# Fitting a nanobody to a methyltransferase DNA-binding domain

The starting design is a 123-residue nanobody that rests two of its loops, CDR1 and CDR3, on a mostly helical patch of its target. That target is a Corynebacterium protein containing a methylated-DNA-[protein]-cysteine S-methyltransferase DNA-binding domain.

Target sequence: MGTDCSQHVPLSDLTERVLADVDTIPSGAVTTYGDIARRVGCGARHVGSIMRRYGALTAWWRVVRADGTLAVADRAIEHWDRENIAHNGKRVDLSQCYYQP

Starting nanobody: QLQLQESGPGLVKPSETLSLTCTVSGGSSRTEHLYWSWIRQPPGKGLEWIGHIDHNGRTKYNPSLENRVTISVDTSKNQFSLKLSSVTAADTAVYYCARSFHNPFGELVIDYRGQGTLVTVSS

Computed backbone of the complex, before any changes:
Amino acid sequence: MGTDCSQHVPLSDLTERVLADVDTIPSGAVTTYGDIARRVGCGARHVGSIMRRYGALTAWWRVVRADGTLAVADRAIEHWDRENIAHNGKRVDLSQCYYQP
Amino acid sequence: QLQLQESGPGLVKPSETLSLTCTVSGGSSRTEHLYWSWIRQPPGKGLEWIGHIDHNGRTKYNPSLENRVTISVDTSKNQFSLKLSSVTAADTAVYYCARSFHNPFGELVIDYRGQGTLVTVSS
Repeated sequence: MGTDCSQHVPLSDLTERVLADVDTIPSGAVTTYGDIARRVGCGARHVGSIMRRYGALTAWWRVVRADGTLAVADRAIEHWDRENIAHNGKRVDLSQCYYQP
Repeated sequence: QLQLQESGPGLVKPSETLSLTCTVSGGSSRTEHLYWSWIRQPPGKGLEWIGHIDHNGRTKYNPSLENRVTISVDTSKNQFSLKLSSVTAADTAVYYCARSFHNPFGELVIDYRGQGTLVTVSS
């Protein structure tokens, strides 16, 4: 139990915009932290922080690094399989599932 | 901005029921993955999770307290409540309401907590 409410950043307009952006990704498609950052107008590092903390409120398994990796790939496998996202257990194959809106 | 505020009597007699309400104001529209939680901190001790309730009214309680705890929600008032029956001096603590969810790593995150309210159990 580590969160101090007095210094906790509330769910900001930026956080809502990032989560809403991920909500637009269809089943079977993936995007990268950098692409979200470009679409919402912030840094990719900030998107990564938002997704680590709040990603469970959206389809976090559809957001990967530019090389297709994800820190929680082991927890994403079931989601990837269900959505037919091509992967090798550690890395999605972006050439087959990359979201281009 | 999300804010959580505890309210209720600060003094409760032994054997009676401690009753607190948390009023939720502001915040996110994403409610279906969230848990509304009660935690407490006895004087000089660490935080103890009491339990939580989700948006569907489903509860989970700390096994050490579960026979005395009821958490409920009143969505029309944006409030959730704690009742702890048969209190003793051991239940004296600062009580916090909180919002929580499991992150993608499966860890429980408390992202907002109220400022806390001291409840003293005393004759």

Residues are numbered sequentially along each chain, not by an antibody scheme. In CDR1, R30 lies against target L19 and L57, forms a salt bridge with D23 and hydrogen-bonds to the backbone of L57. In CDR3, F101, V109 and D111 gather around target R53 and Y54. Binder P104 nestles against target G55, A56 and W60, while binder F105 reaches target R52, A71 and V72. Binder Y112 touches target P10 and hydrogen-bonds to the backbone of L11.

Each mutant is made from the best design so far, called the reference, and judged against it. Every structure here is predicted, and every effect comes from comparing computed interfaces rather than from measurement.

## CDR3 and the target surface around R53

Owing to P104->Q, the complex is predicted to weaken. The proline fits against target G55, A56 and W60, whereas the glutamine mutant cannot be placed reliably. Proline is compact and restrains the backbone, so a flexible, polar replacement may cost both fit and loop shape.

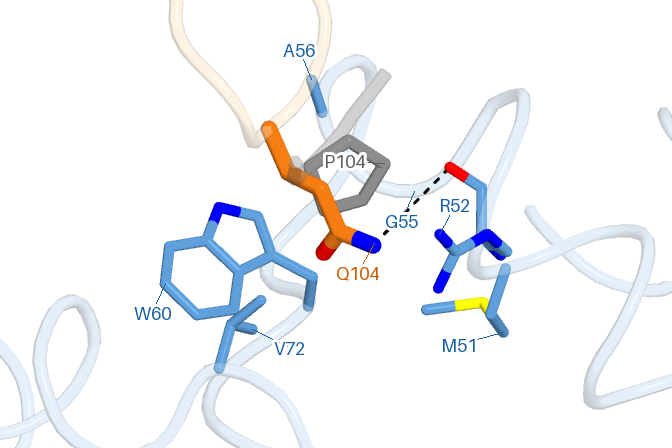
P104->Q near target G55, A56 and W60, with the old side chain in gray, the new one in orange and target residues in blue. Here and below, any dashes link polar atoms that lie close in one sampled model; a bond that most other predictions lack is treated as absent in the text.

The F101->Y mutant shows poorer predicted binding. Phenylalanine lies against target R53 and Y54, and adding just a hydroxyl leaves the binding mode uncertain. There may be no room or hydrogen-bond partner for a polar tip here.

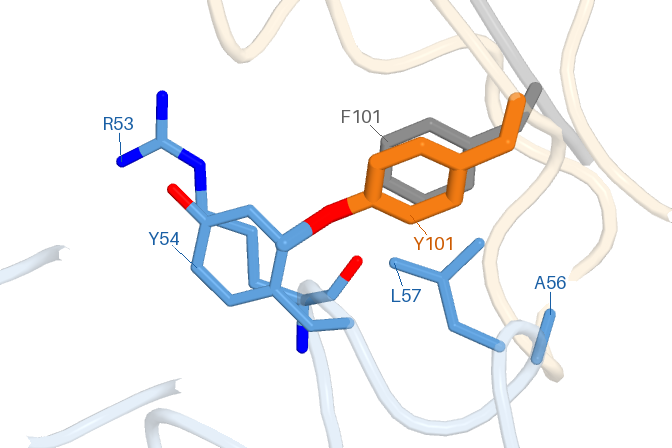
F101->Y beside target R53, Y54, A56 and L57.

Pairing F105->W with Y112->E weakens modelled binding to the target. In the reference, F105 meets target R52, A71 and V72, and Y112 meets target P10 and L11. The mutant has no dependable pose, and the bulkier ring, the new negative charge or both could be responsible.

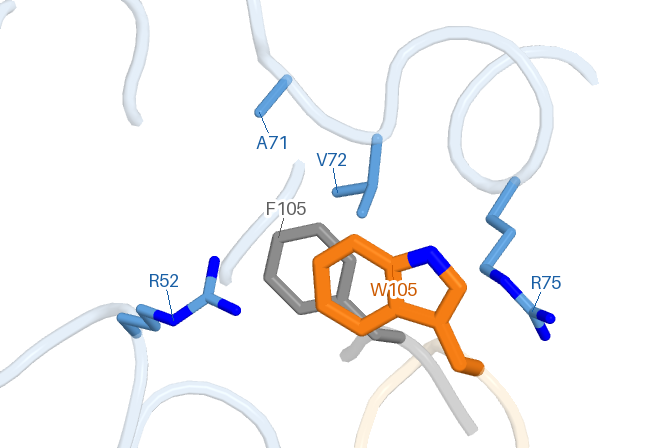
F105->W near target R52, A71, V72 and R75, with the mutant laid onto the earlier design's pose.

As a result of F105->Y and V109->I, predicted affinity is gained. Y105 keeps the old ring's contacts with target R52, A71 and V72, and I109 lies on target R53 just as valine does. A hydroxyl may suit the polar surroundings of R52, and an extra carbon may cover more of R53's nonpolar stem, but the unchanged partners do not reveal which matters. This double mutant becomes the reference.

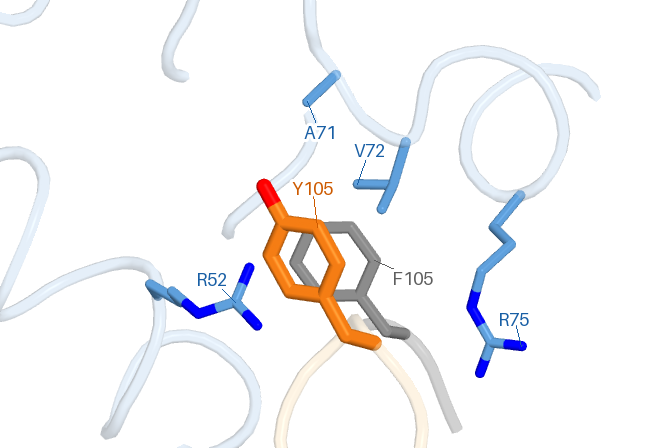
F105->Y beside target R52, A71, V72 and R75.

The mutant carrying N103->D and D111->W is expected to bind the target worse. In the reference, N103 rests on target R53 and D111 only grazes target Y54. An aspartate near arginine and a tryptophan near tyrosine sound attractive, yet no convincing arrangement emerges, and the two effects cannot be separated.

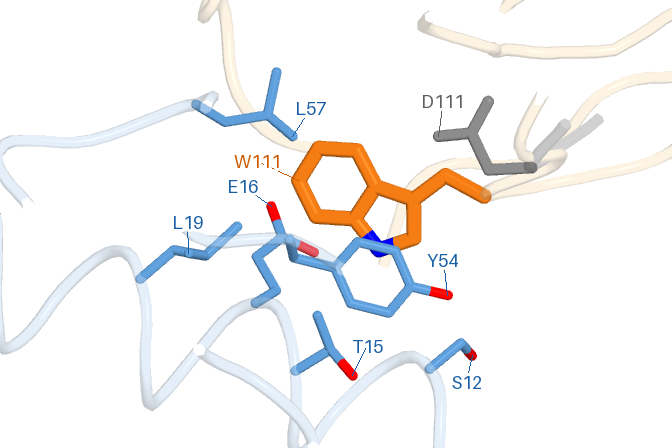
D111->W with target S12, T15, E16, L19, Y54 and L57.

If F101->L is introduced, the prediction is impaired binding. In this reference the phenylalanine spans target R53, Y54 and L57. Leucine keeps Y54 and L57 but no longer reaches R53, a loss for which this version of the nanobody seems to have no compensation.

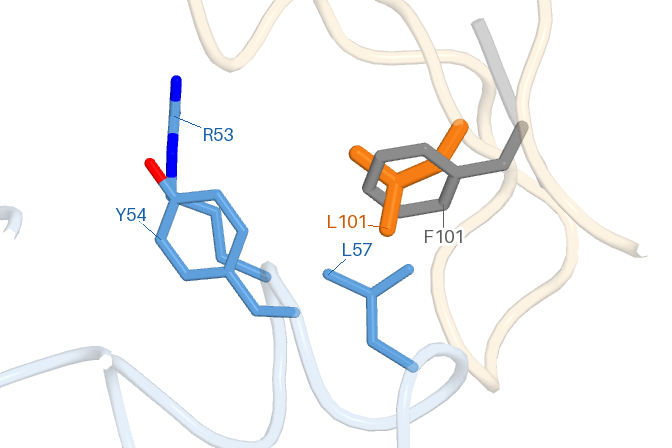
F101->L beside target R53, Y54 and L57.

Owing to F101->I, the modelled complex weakens sharply. The ring's contacts with target R53, Y54 and L57 give way to an uncertain placement. Isoleucine is the same size as leucine but branches closer to the backbone, which suggests that shape matters here as well as hydrophobicity.

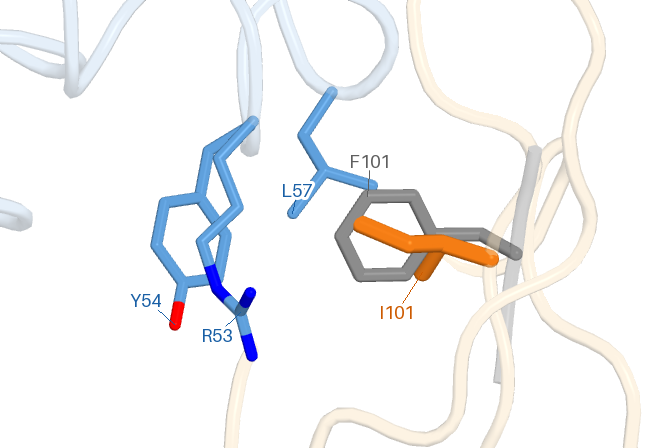
F101->I near target R53, Y54 and L57, with the mutant laid onto the earlier design's pose.

## Both loops around target A56 and L57

The R30->L mutant shows poorer computed binding. Arginine offers a nonpolar stem to target L19 and L57, and a charged tip to D23 and the L57 backbone. Leucine cannot supply the polar interactions and makes no lasting contact at all. The nanobody shifts, bringing F101 onto target A56 and I109 onto target Y54, apparently without making up the loss.

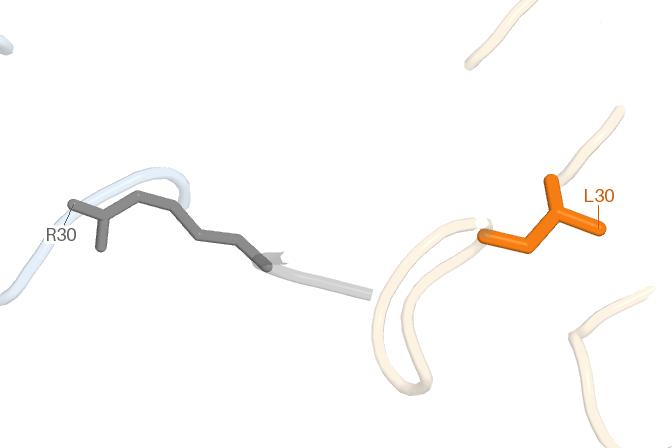
R30->L, with the old binder laid onto the new pose and no target residue close enough to draw.

F101->G weakens predicted binding to the target. Where the ring covers target R53, Y54 and L57, glycine only brushes A56 and L57, and the nanobody moves. New packing appears between binder R30 and target D23, binder H33 and target W61, and binder P104 and target V72. In exchange, R30 leaves target L19, I109 leaves target R53, and binder E107 loses a salt bridge to target R52. The side chain at 101 therefore seems to help position the whole interface.

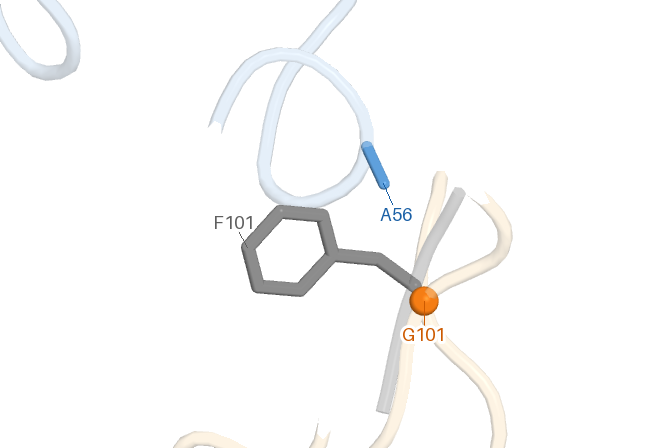
F101->G near target A56, with the old binder laid onto the new pose.

As a result of F101->V and Y105->L, a great deal of predicted affinity is lost. Two aromatic rings go at once, one from target R53, Y54 and L57 and the other from target R52, A71 and V72, and no reliable pose remains. The smaller side chains may fill these sites poorly, though neither can be blamed alone.

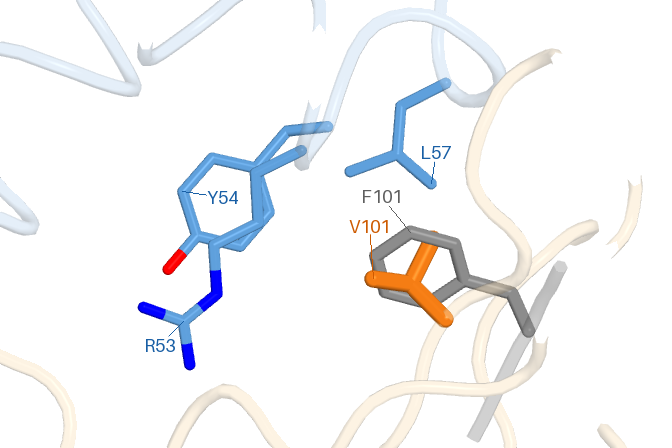
F101->V beside target R53, Y54 and L57.

The P104->H mutant is expected to bind the target far worse. In this reference, proline adds a backbone hydrogen bond with target R75 to its fit against G55, A56 and W60. Histidine, like glutamine, leaves the docking unresolved, consistent with a site that prefers a small, rigid residue.

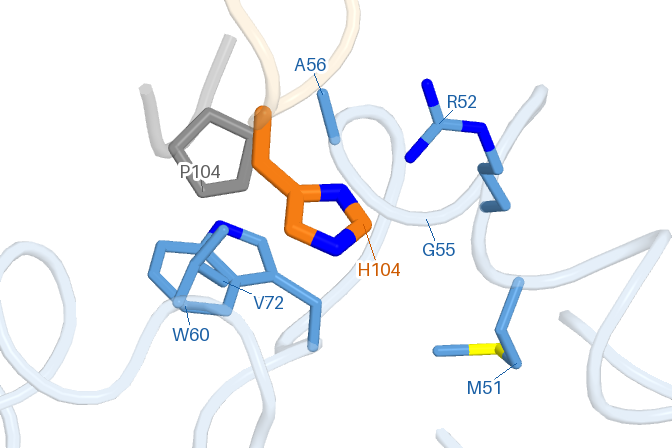
P104->H among target M51, R52, G55, A56, W60 and V72.

If R30->H is introduced, modelled binding is impaired. Histidine still touches target L57 and hydrogen-bonds to D23, and binder F101 picks up target A56. However, the salt bridge, the contact with target L19 and the bond to the L57 backbone are gone. A shorter, mostly neutral side chain appears to do only part of arginine's job.

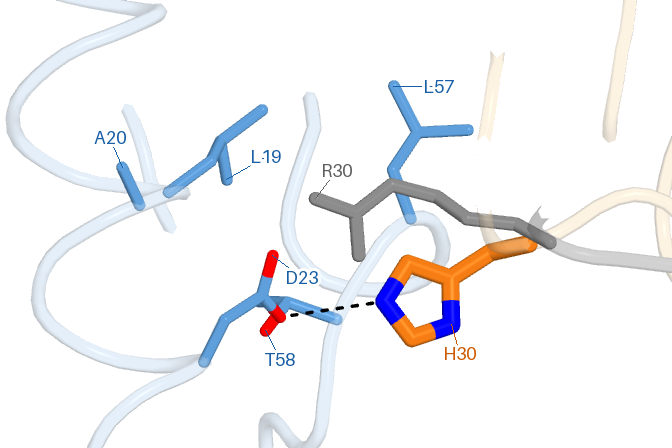
R30->H with target L19, A20, D23, L57 and T58.

Owing to L34->F, the complex is predicted to strengthen. Leucine at this CDR1 position hardly reaches target L57, while the larger phenylalanine packs against it. Neighbouring binder H33 also gains contact with target L57 and a hydrogen bond to the backbone of target A56, and the backbone of binder Y105 bonds to target R75. The ring may help seat CDR1 against this nonpolar spot. F34 joins Y105 and I109 in the reference.

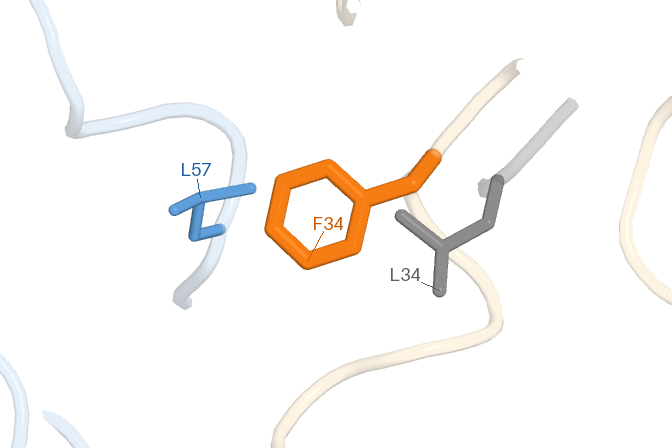
L34->F beside target L57.

## The side chains facing target D23, R52 and Y54

The mutant combining F34->L and Y105->V shows much poorer predicted binding. It removes the ring on target L57 along with a tyrosine that lies against target R52 and V72, hydrogen-bonds to R52 and bonds through its backbone to R75. No trustworthy pose results. The previous reference docks with L34 and differs from this mutant only at 105, so valine is the likely reason the placement breaks down.

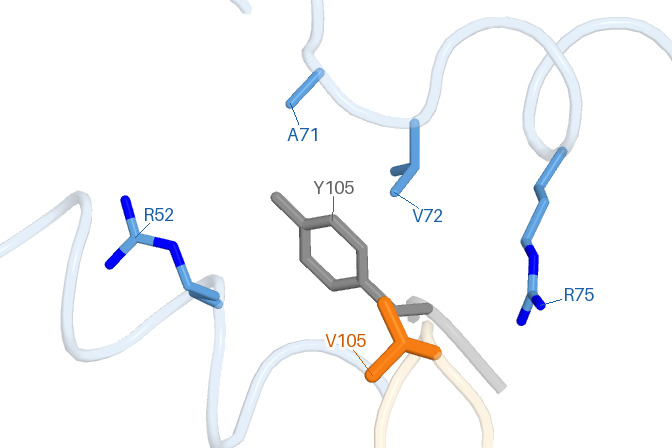
Y105->V near target R52, A71, V72 and R75.

R30->F greatly weakens computed binding to the target. Phenylalanine keeps none of arginine's contacts with target L19, D23 and L57, and the nanobody shifts. Binder H33 lets go of target A56 and L57, and the backbone bond to target R75 passes from binder Y105 to P104. Binder F101 gains target A56, and N103 bonds to the backbone of target R52. As with leucine, a hydrophobic side chain seems unable to replace arginine's reach and charge.

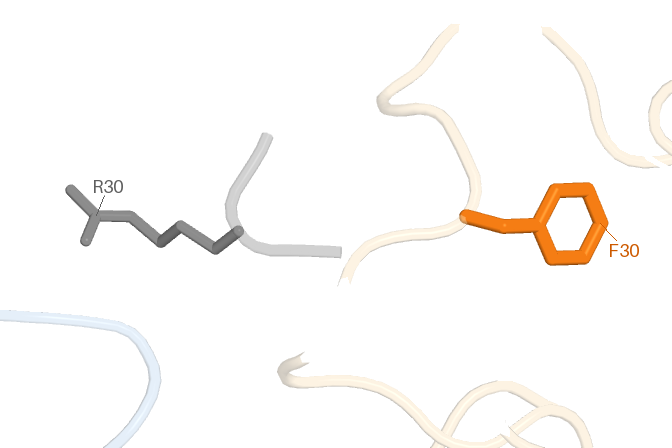
R30->F, with the old binder laid onto the new pose and no target residue near enough to show.

As a result of R30->W and P104->K, predicted affinity falls steeply. The pair removes both the arginine that bridges to target D23 and the proline that fits target G55, A56 and W60, and the mutant cannot be positioned with confidence. Their shares of the loss are unknown, although every single substitution tried at either site is also unfavorable.

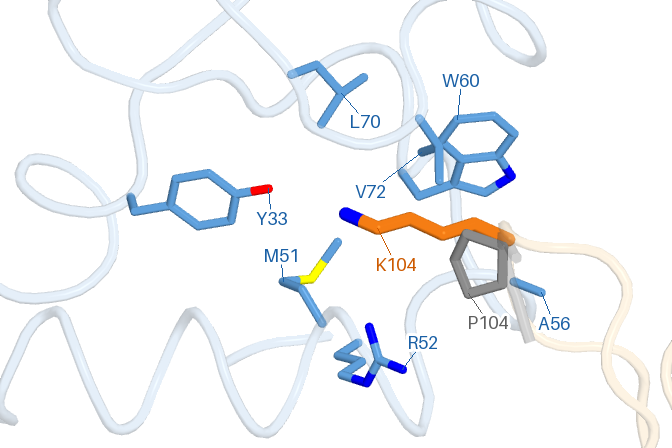
P104->K near target M51, R52, A56, W60 and V72, with the mutant laid onto the earlier design's pose.

The F101->L mutant, now made with F34 present, is expected to bind the target better. Leucine again keeps target Y54 and L57 and gives up R53. This time binder D111 gains a hydrogen bond to target Y54 and the P104 backbone gains one to target R75, while the bonds from H33 to target A56 and from Y105 to target R75 disappear. Only position 34 distinguishes this mutant from the earlier F101->L, so the reversal depends on that residue. Positions 34 and 101 both border target L57 in the reference, and perhaps a larger side chain at one favors a smaller one at the other, though the contacts do not settle the mechanism. L101 is kept.

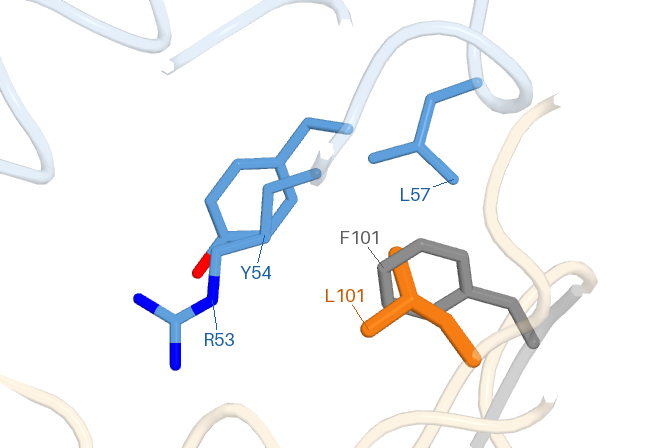
F101->L with target R53, Y54 and L57.

## The interface as a whole

The best design carries L34->F, F101->L, F105->Y and V109->I. It is predicted to bind far better than the starting nanobody, with moderate confidence in the modelled interface.

Final nanobody: QLQLQESGPGLVKPSETLSLTCTVSGGSSRTEHFYWSWIRQPPGKGLEWIGHIDHNGRTKYNPSLENRVTISVDTSKNQFSLKLSSVTAADTAVYYCARSLHNPYGELIIDYRGQGTLVTVSS

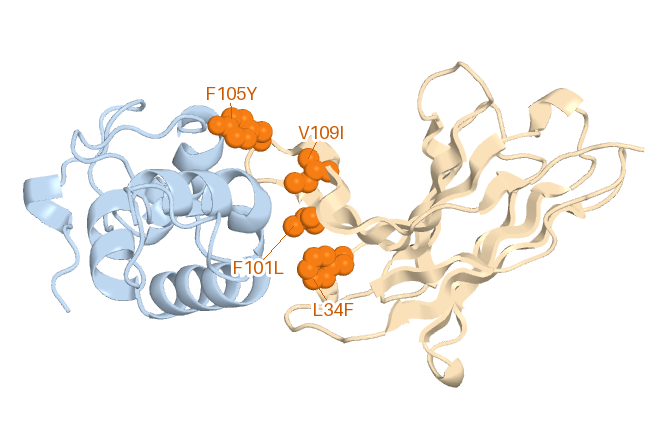
The whole final complex, with the target in pale blue, the binder in pale orange and the side chains that differ from the start as orange spheres.

In CDR1, the predictions favor arginine at 30, long enough to lie along target L19 and L57 and charged to pair with D23. Leucine, histidine and phenylalanine all fall short. They also favor phenylalanine at 34, whose role may be partly indirect, since H33 rather than F34 is among the main contacts with target L57 in the final model.

In CDR3, they favor a compact proline at 104 against target G55, A56 and W60, and an aromatic ring at 105 against target R52 and V72. Tyrosine there does best, introduced together with isoleucine at 109 on target R53. The backbone of binder I110 hydrogen-bonds to that same arginine, and D111 supplies a polar partner for target Y54. Position 101 calls for a hydrophobic side chain over target Y54 and L57: phenylalanine when 34 is leucine, and leucine when 34 is phenylalanine.

The predictions argue against larger polar residues at 104, short aliphatic ones at 105, and glycine, tyrosine or branching next to the backbone at 101. They also suggest choosing the residues around target L57 together, because the best side chain at one position can depend on another.